Mutating a minibinder against CutA

The target is the divalent-cation tolerance protein CutA from Campylobacterales.

Target sequence: MNYCIIQTTYDKKKIASKVATMLLAKKLAACIQLNKIKSFYTYENKLHKDSEYILSIKTKKSKYDEIQSFIKATHPYNLPEIICIDITNASEEYLQWIEENVE

Starting binder: GEEEEEEEEEIKREAREILYFIRALIEDDAEESRREIRVLIKKLAKLAVRAARVNPELAREIKRIWKRLLRALNNGDFGGIDFEEYLQ

In silico complex, binder last:
Amino acid sequence: MNYCIIQTTYDKKKIASKVATMLLAKKLAACIQLNKIKSFYTYENKLHKDSEYILSIKTKKSKYDEIQSFIKATHPYNLPEIICIDITNASEEYLQWIEENVE
Amino acid sequence: GEEEEEEEEEIKREAREILYFIRALIEDDAEESRREIRVLIKKLAKLAVRAARVNPELAREIKRIWKRLLRALNNGDFGGIDFEEYLQ
Repeated sequence: MNYCIIQTTYDKKKIASKVATMLLAKKLAACIQLNKIKSFYTYENKLHKDSEYILSIKTKKSKYDEIQSFIKATHPYNLPEIICIDITNASEEYLQWIEENVE
Repeated sequence: GEEEEEEEEEIKREAREILYFIRALIEDDAEESRREIRVLIKKLAKLAVRAARVNPELAREIKRIWKRLLRALNNGDFGGIDFEEYLQ
């Protein structure tokens, strides 16, 4: 399929919100969901538990490189999470809506 | 050659993205976003170093604006920075 969800995370809601609005203004995504999450990971032999904000960016796979470039350039983390998840199935009406709202 | 021209255009694009994002943070609330703005200024500094290998004039331009931004951040006064004319 030609559609995906791109995910990235931020430590501040305000920054995540700004990124979401800028991506939508650039017509790089059709819909972006923002959620507060808890992140558990090990770093330097210590368990970390952080509150973060995840963006789920609904878009076309053809936009991945441009979205990744924007996020990497503007991200406050040294190694930001930026992953692409293929949409294997969705209603045709929803996919058409994504197509119409991404340029 | 073409590889250097592609790298130069990528650097210009990255610089514009960073600068517009800095502008957006300043317009909203520069004091609340000081940490993020400082990180972004450091990214511009690294980008200037990268630019020096392919276009020294571009490198000087990026350096000029990131130094201007750093002074503004330190002084708390972003007035007089014309982001749009710099990157036109």

Every structure and outcome here is a computational prediction, and none has been confirmed by experiment.

Suppose the first candidate introduces Phe21Tyr + Lys43Asp into the binder. What happens to binding?

Result: It is predicted to weaken sharply, with no reliable pose. In the starting binder, our first incumbent, Phe21 on helix 1 packs against the target's Lys18, Val19, Met22 and Thr74, while Lys43 on helix 2 hydrogen-bonds to the backbone of target Lys72 and His75. Either mutation could be responsible.

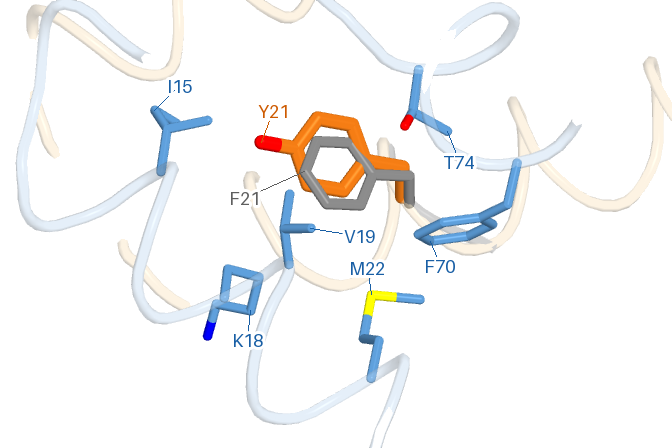
Phe21Tyr laid onto the earlier pose near Lys18, Val19, Met22 and Thr74, with the old side chain gray, the new one orange and target residues blue. Dashes in these pictures mark polar contacts in a single prediction; a bond that most other predictions lack is treated as absent in the text.

Is Asp28Tyr, on helix 1, worth making?

Result: Probably not, as binding is predicted to fall. Tyrosine packs against target Lys14 and Lys18 but gives up aspartate's salt bridge to Lys14. That charge pairing seems to matter more than added bulk.

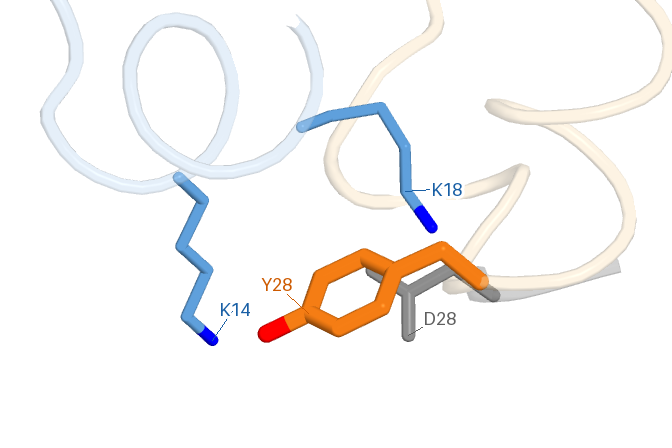
Asp28Tyr with target Lys14 and Lys18.

Is Arg13Lys + Glu17Asn positive, negative or null for affinity?

Result: Null, most likely. Position 13 trades a hydrogen bond to target Ser69 for a faint touch on Glu66, and Asn17 rests on target Phe70 as glutamate did. Binder Glu32 also loses a backbone hydrogen bond to target Lys12. Neither bond appears essential.

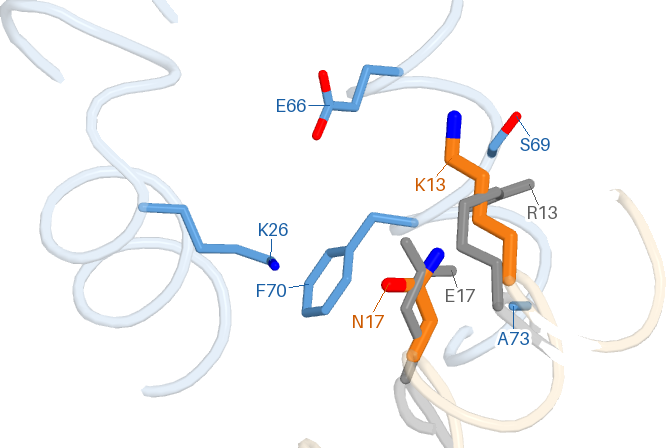
Arg13Lys + Glu17Asn near target Glu66, Ser69 and Phe70.

What if Phe21Tyr is introduced alone?

Result: Predicted binding drops steeply, and the model cannot place the binder with confidence. One added hydroxyl is enough. The ring sits in a largely nonpolar patch around target Val19 and Met22, which probably offers a hydroxyl neither room nor a partner.

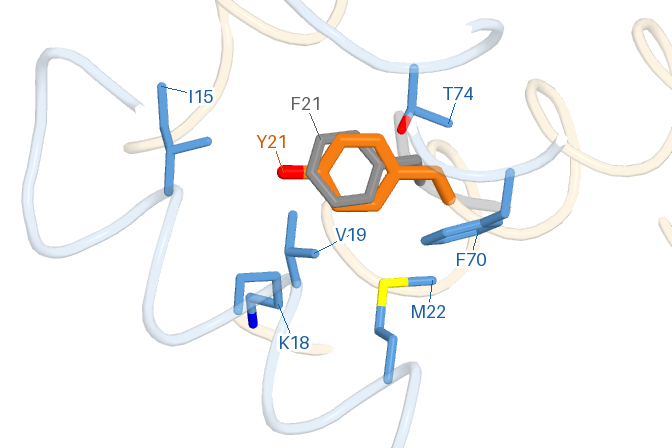
Phe21Tyr among target Ile15, Lys18, Val19, Met22, Phe70 and Thr74.

Would Glu32Ala + Val39Asn, both on helix 2, pay off?

Result: Probably not, since weaker binding is expected. Alanine gives up Glu32's salt bridge to target Lys14 and its backbone bond to Lys12. Polar asparagine only grazes target Pro76, where valine packed. Binder Arg35 also loses its salt bridge to target Asp11. The mutations' separate costs are unknown.

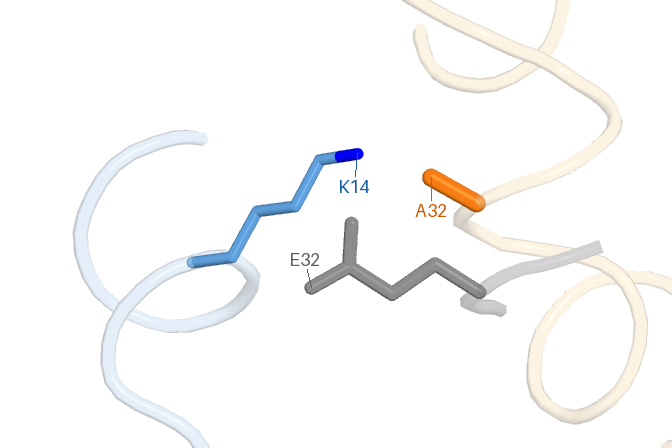
Glu32Ala with target Lys14.

How does Tyr20Glu + Arg34Ala rate for affinity?

Result: Positive, most likely. On helix 1, Tyr20 hardly reaches target Met22, whereas Glu20 forms a salt bridge with target Lys26. Binder Phe21 and Leu25 also gain packing on target Ile15. Position 34, on helix 2, has no stable target contact either way. The salt bridge is a plausible cause, though neither mutation is tested alone. This candidate becomes the incumbent.

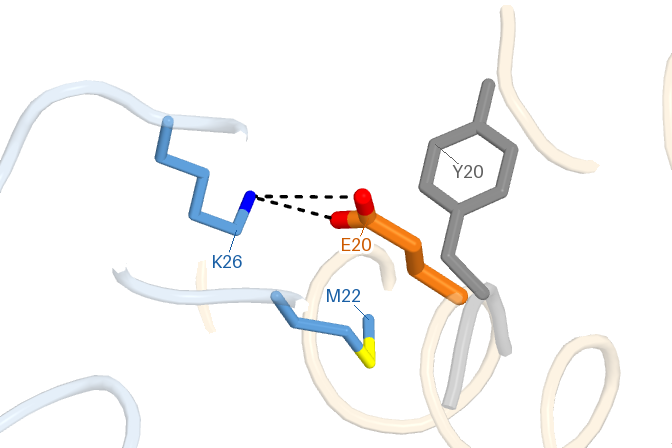
Tyr20Glu with target Met22 and Lys26.

Suppose Ile18Phe goes into helix 1. How does binding respond?

Result: It would probably weaken a great deal, and no trustworthy pose emerges. Ile18 packs against the target's small Ala73, where the helices may be too close to admit a ring.

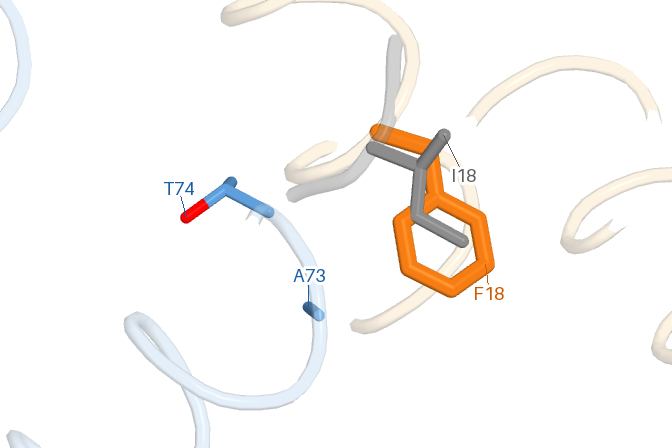
Ile18Phe beside target Ala73 and Thr74.

Is there a case for Glu20Trp + Leu40Tyr?

Result: Probably not. A large loss is predicted, with no dependable pose. Tryptophan cannot keep Glu20's salt bridge to target Lys26, and tyrosine may crowd the spot where Leu40, on helix 2, packs against target Thr74. Either or both could explain it.

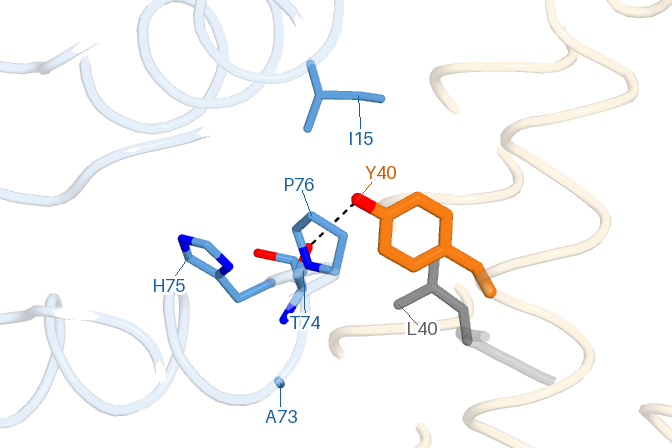
Leu40Tyr near target Ile15, Thr74, His75 and Pro76.

Positive, negative or null for Val39Ile?

Result: Positive for predicted affinity. Both side chains pack on Pro76 in a target loop, so the contacts alone don't explain the gain. Isoleucine's extra carbon may cover the proline ring more fully. The incumbent now includes Ile39.

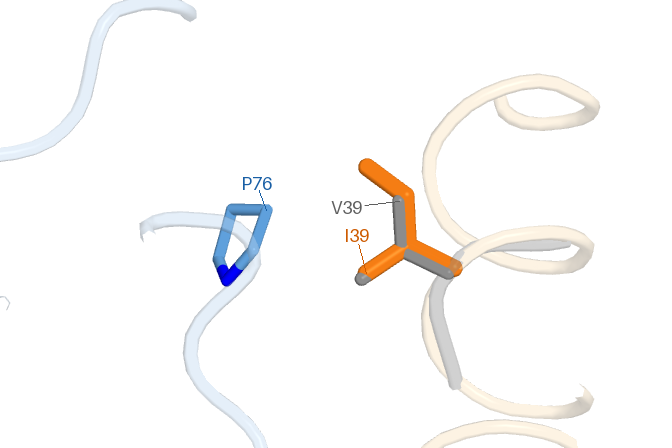
Val39Ile with target Pro76.

What would Glu17Tyr do to binding?

Result: It would likely improve. In the incumbent, Glu17 hydrogen-bonds to target Ser69 and packs on Phe70. Tyrosine loses that bond but lies across Ser69, Phe70 and Ala73. This face of the target helix seems to suit a broad ring, and the candidate takes over as incumbent.

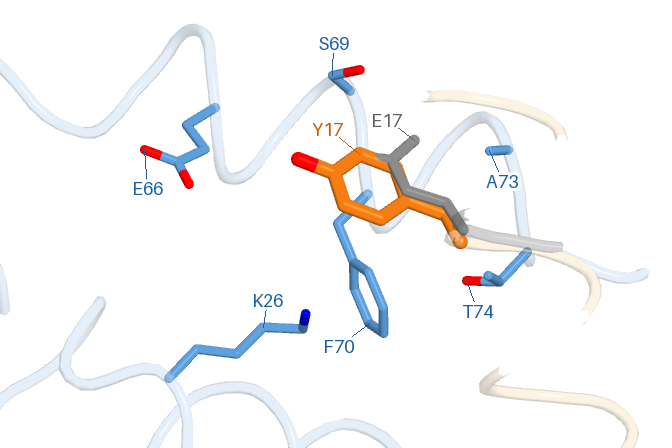
Glu17Tyr near target Ser69, Phe70 and Ala73.

Is Lys43Asp worthwhile by itself?

Result: Probably not, as binding is expected to decline. Lys43 hydrogen-bonds to the backbone of target Lys72, Ala73 and His75, while aspartate only brushes the last two. A target helix ends here, and its exposed carbonyl oxygens should favor a long, positive donor over a short acid.

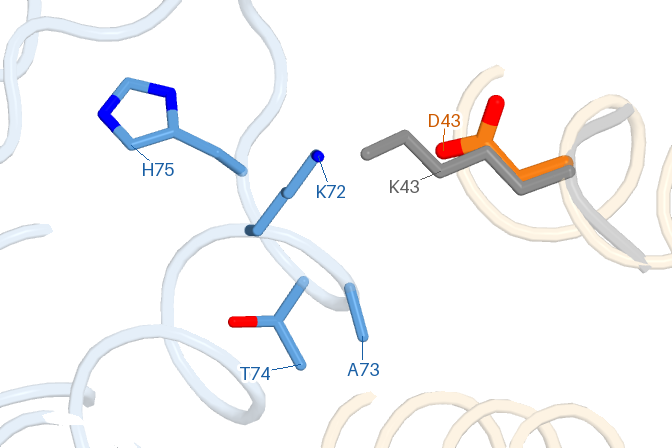
Lys43Asp with target Lys72, Ala73, Thr74 and His75.

Where does Glu36Leu, on helix 2, land for affinity?

Result: Negative, most likely. Leucine packs on target Ile15 and Pro76 and removes an acid from beside target Asp11, but it forfeits the salt bridge to target Lys12. That loss seems to dominate, even though binder Asp28 gains a salt bridge to target Lys18.

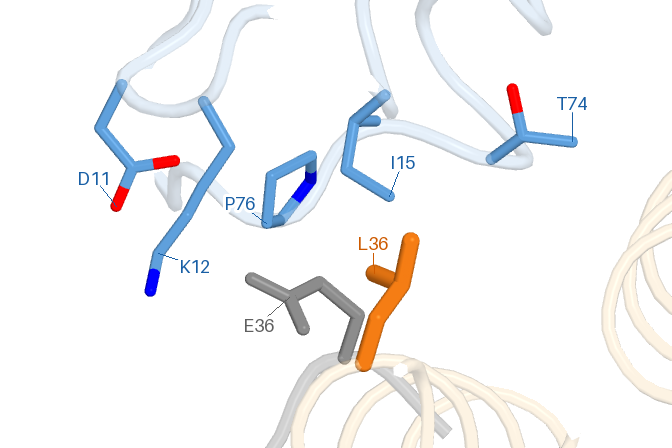
Glu36Leu near target Asp11, Lys12, Ile15 and Pro76.

Suppose the binder takes Arg13Lys + Ile18Thr. What follows?

Result: Probably little change in binding. Arg13 now only skims target Ser69, whereas Lys13 forms a salt bridge with target Glu66. Thr18 replaces packing on target Ala73 with a hydrogen bond to its backbone, and binder Tyr17 gains contacts with target Lys26 and Glu66. New polar bonds may only repay the cost of shedding water. The incumbent stays.

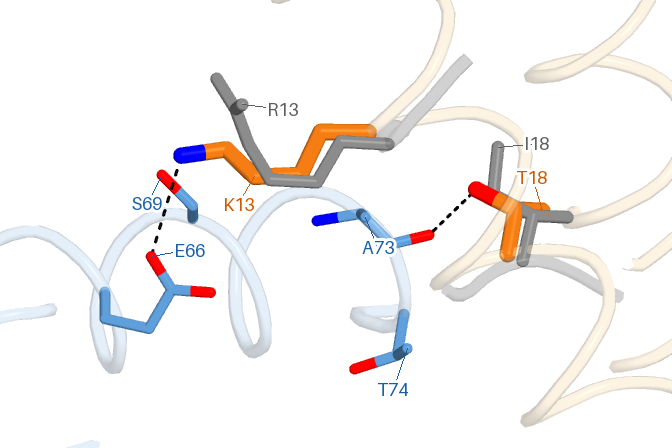
Arg13Lys + Ile18Thr near target Glu66, Ser69 and Ala73.

Is Ile18Thr + Ser33His worth adopting?

Result: Not for binding, where no real change is expected. Thr18 again bonds to the backbone of target Ala73. On helix 2, His33 packs on target Lys14, whereas serine scarcely touched Ile15. The added contacts bring no net benefit.

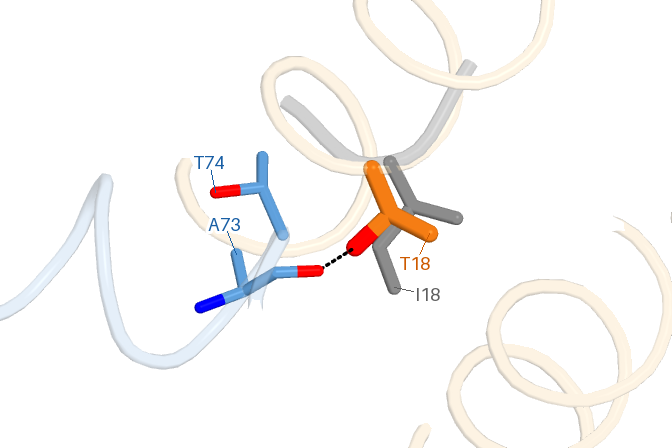
Ile18Thr with target Ala73 and Thr74.

How does Ile18Thr rate alone?

Result: Null for affinity, most likely. The backbone bond to target Ala73 returns, as does binder Tyr17's hydrogen bond to target Glu66. These apparently offset the lost packing. Given the phenylalanine result, size may matter more than polarity at position 18.

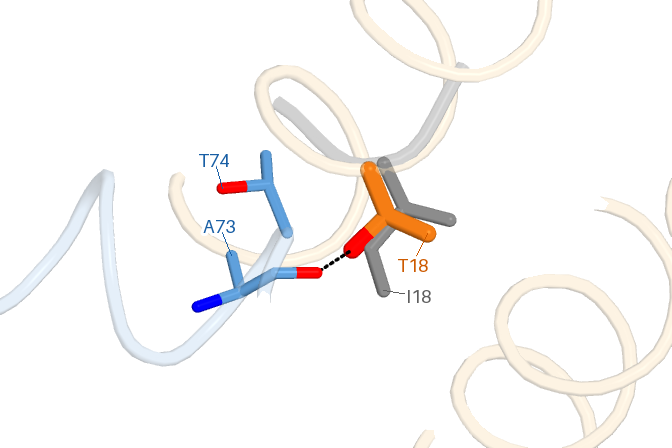
Ile18Thr on its own beside target Ala73 and Thr74.

What happens with Lys46Ile, farther along helix 2?

Result: Predicted binding stays about the same. Neither side chain keeps contact with the target, so removing the charge probably leaves the interface undisturbed.

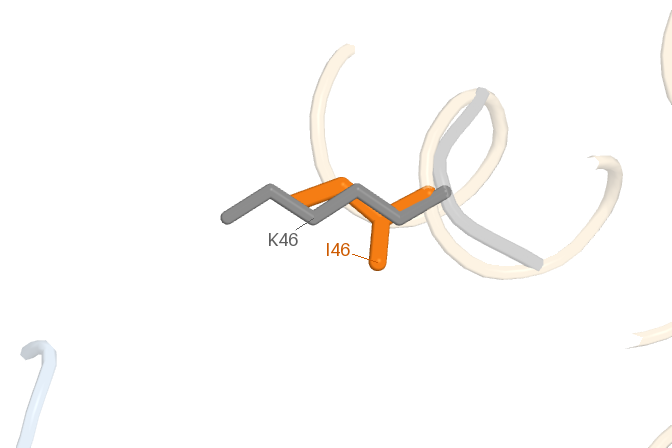
Lys46Ile, with no target residue close enough to draw.

Is Ile62Leu, on helix 3, worth a try?

Result: Not for binding, which is expected to hold level. The swap is conservative, and neither residue engages the target.

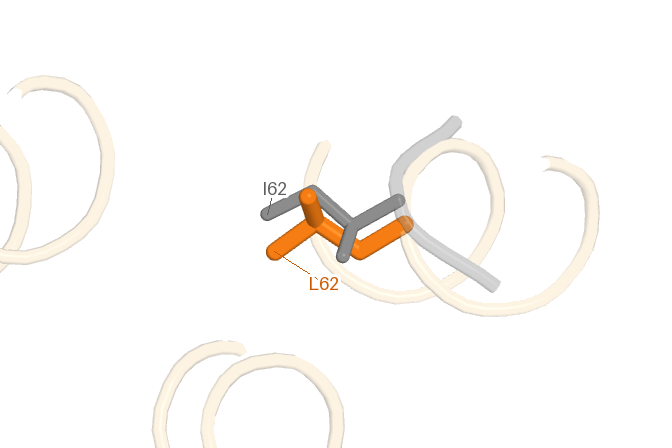
Ile62Leu, with no target residue near enough to show.

Is Arg13Lys alone positive, negative or null?

Result: Null for predicted affinity. Both side chains just graze target Ser69. The salt bridge to Glu66 seen alongside Ile18Thr does not recur, suggesting that this position is only loosely engaged.

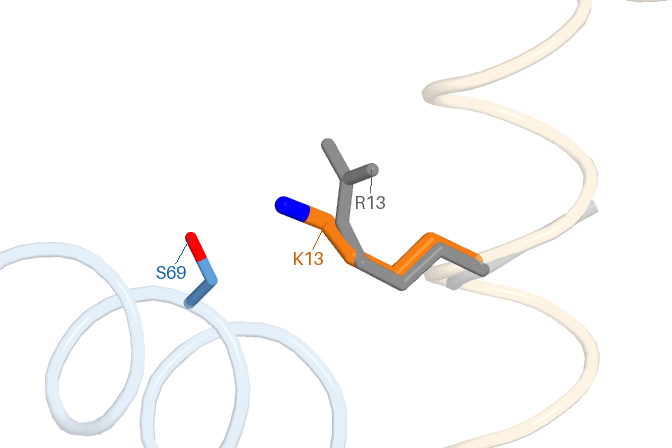
Arg13Lys with target Ser69.

The best design overall carries Glu17Tyr + Tyr20Glu + Arg34Ala + Val39Ile. It is predicted to bind far better than the starting binder, with a confidently modelled interface.

Final binder: GEEEEEEEEEIKREARYILEFIRALIEDDAEESAREIRILIKKLAKLAVRAARVNPELAREIKRIWKRLLRALNNGDFGGIDFEEYLQ

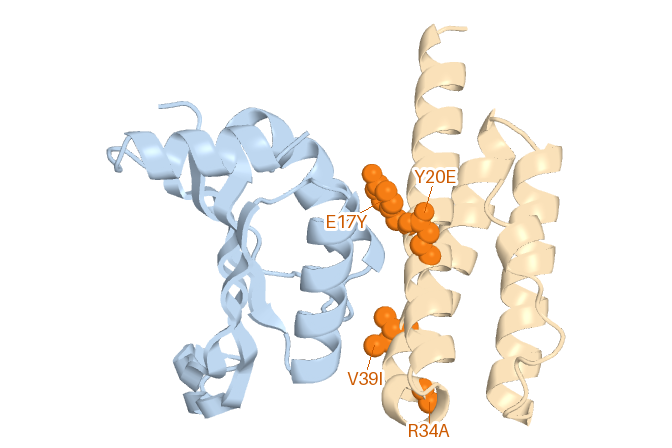
The final complex, with the target pale blue, the binder pale orange and side chains that differ from the start as orange spheres.

The predictions favor a snug nonpolar center. Binder Phe21 sits among target Ile15, Lys18, Val19, Met22 and Thr74. Around it, they favor tyrosine at binder position 17 across target Ser69, Phe70 and Ala73, isoleucine at 39 on target Pro76, and a compact isoleucine or threonine at 18 against target Ala73. Binder Leu40, on target Thr74, is best kept, though it is never changed alone.

Around that center, the predictions favor matched charges. Binder Asp28 and Glu32 pair with target Lys14, Glu36 with target Lys12, Glu20 with target Lys26, and Arg35 with target Asp11. Binder Lys43 donates hydrogen bonds to the backbone where a target helix ends.

The changes they disfavor are a hydroxyl on the binder's ring at 21, a bulky ring at 18, an acid at 43, and trading the salt bridges at 28 or 36 for packing. The substitutions tried at binder positions 13, 46 and 62 make little predicted difference.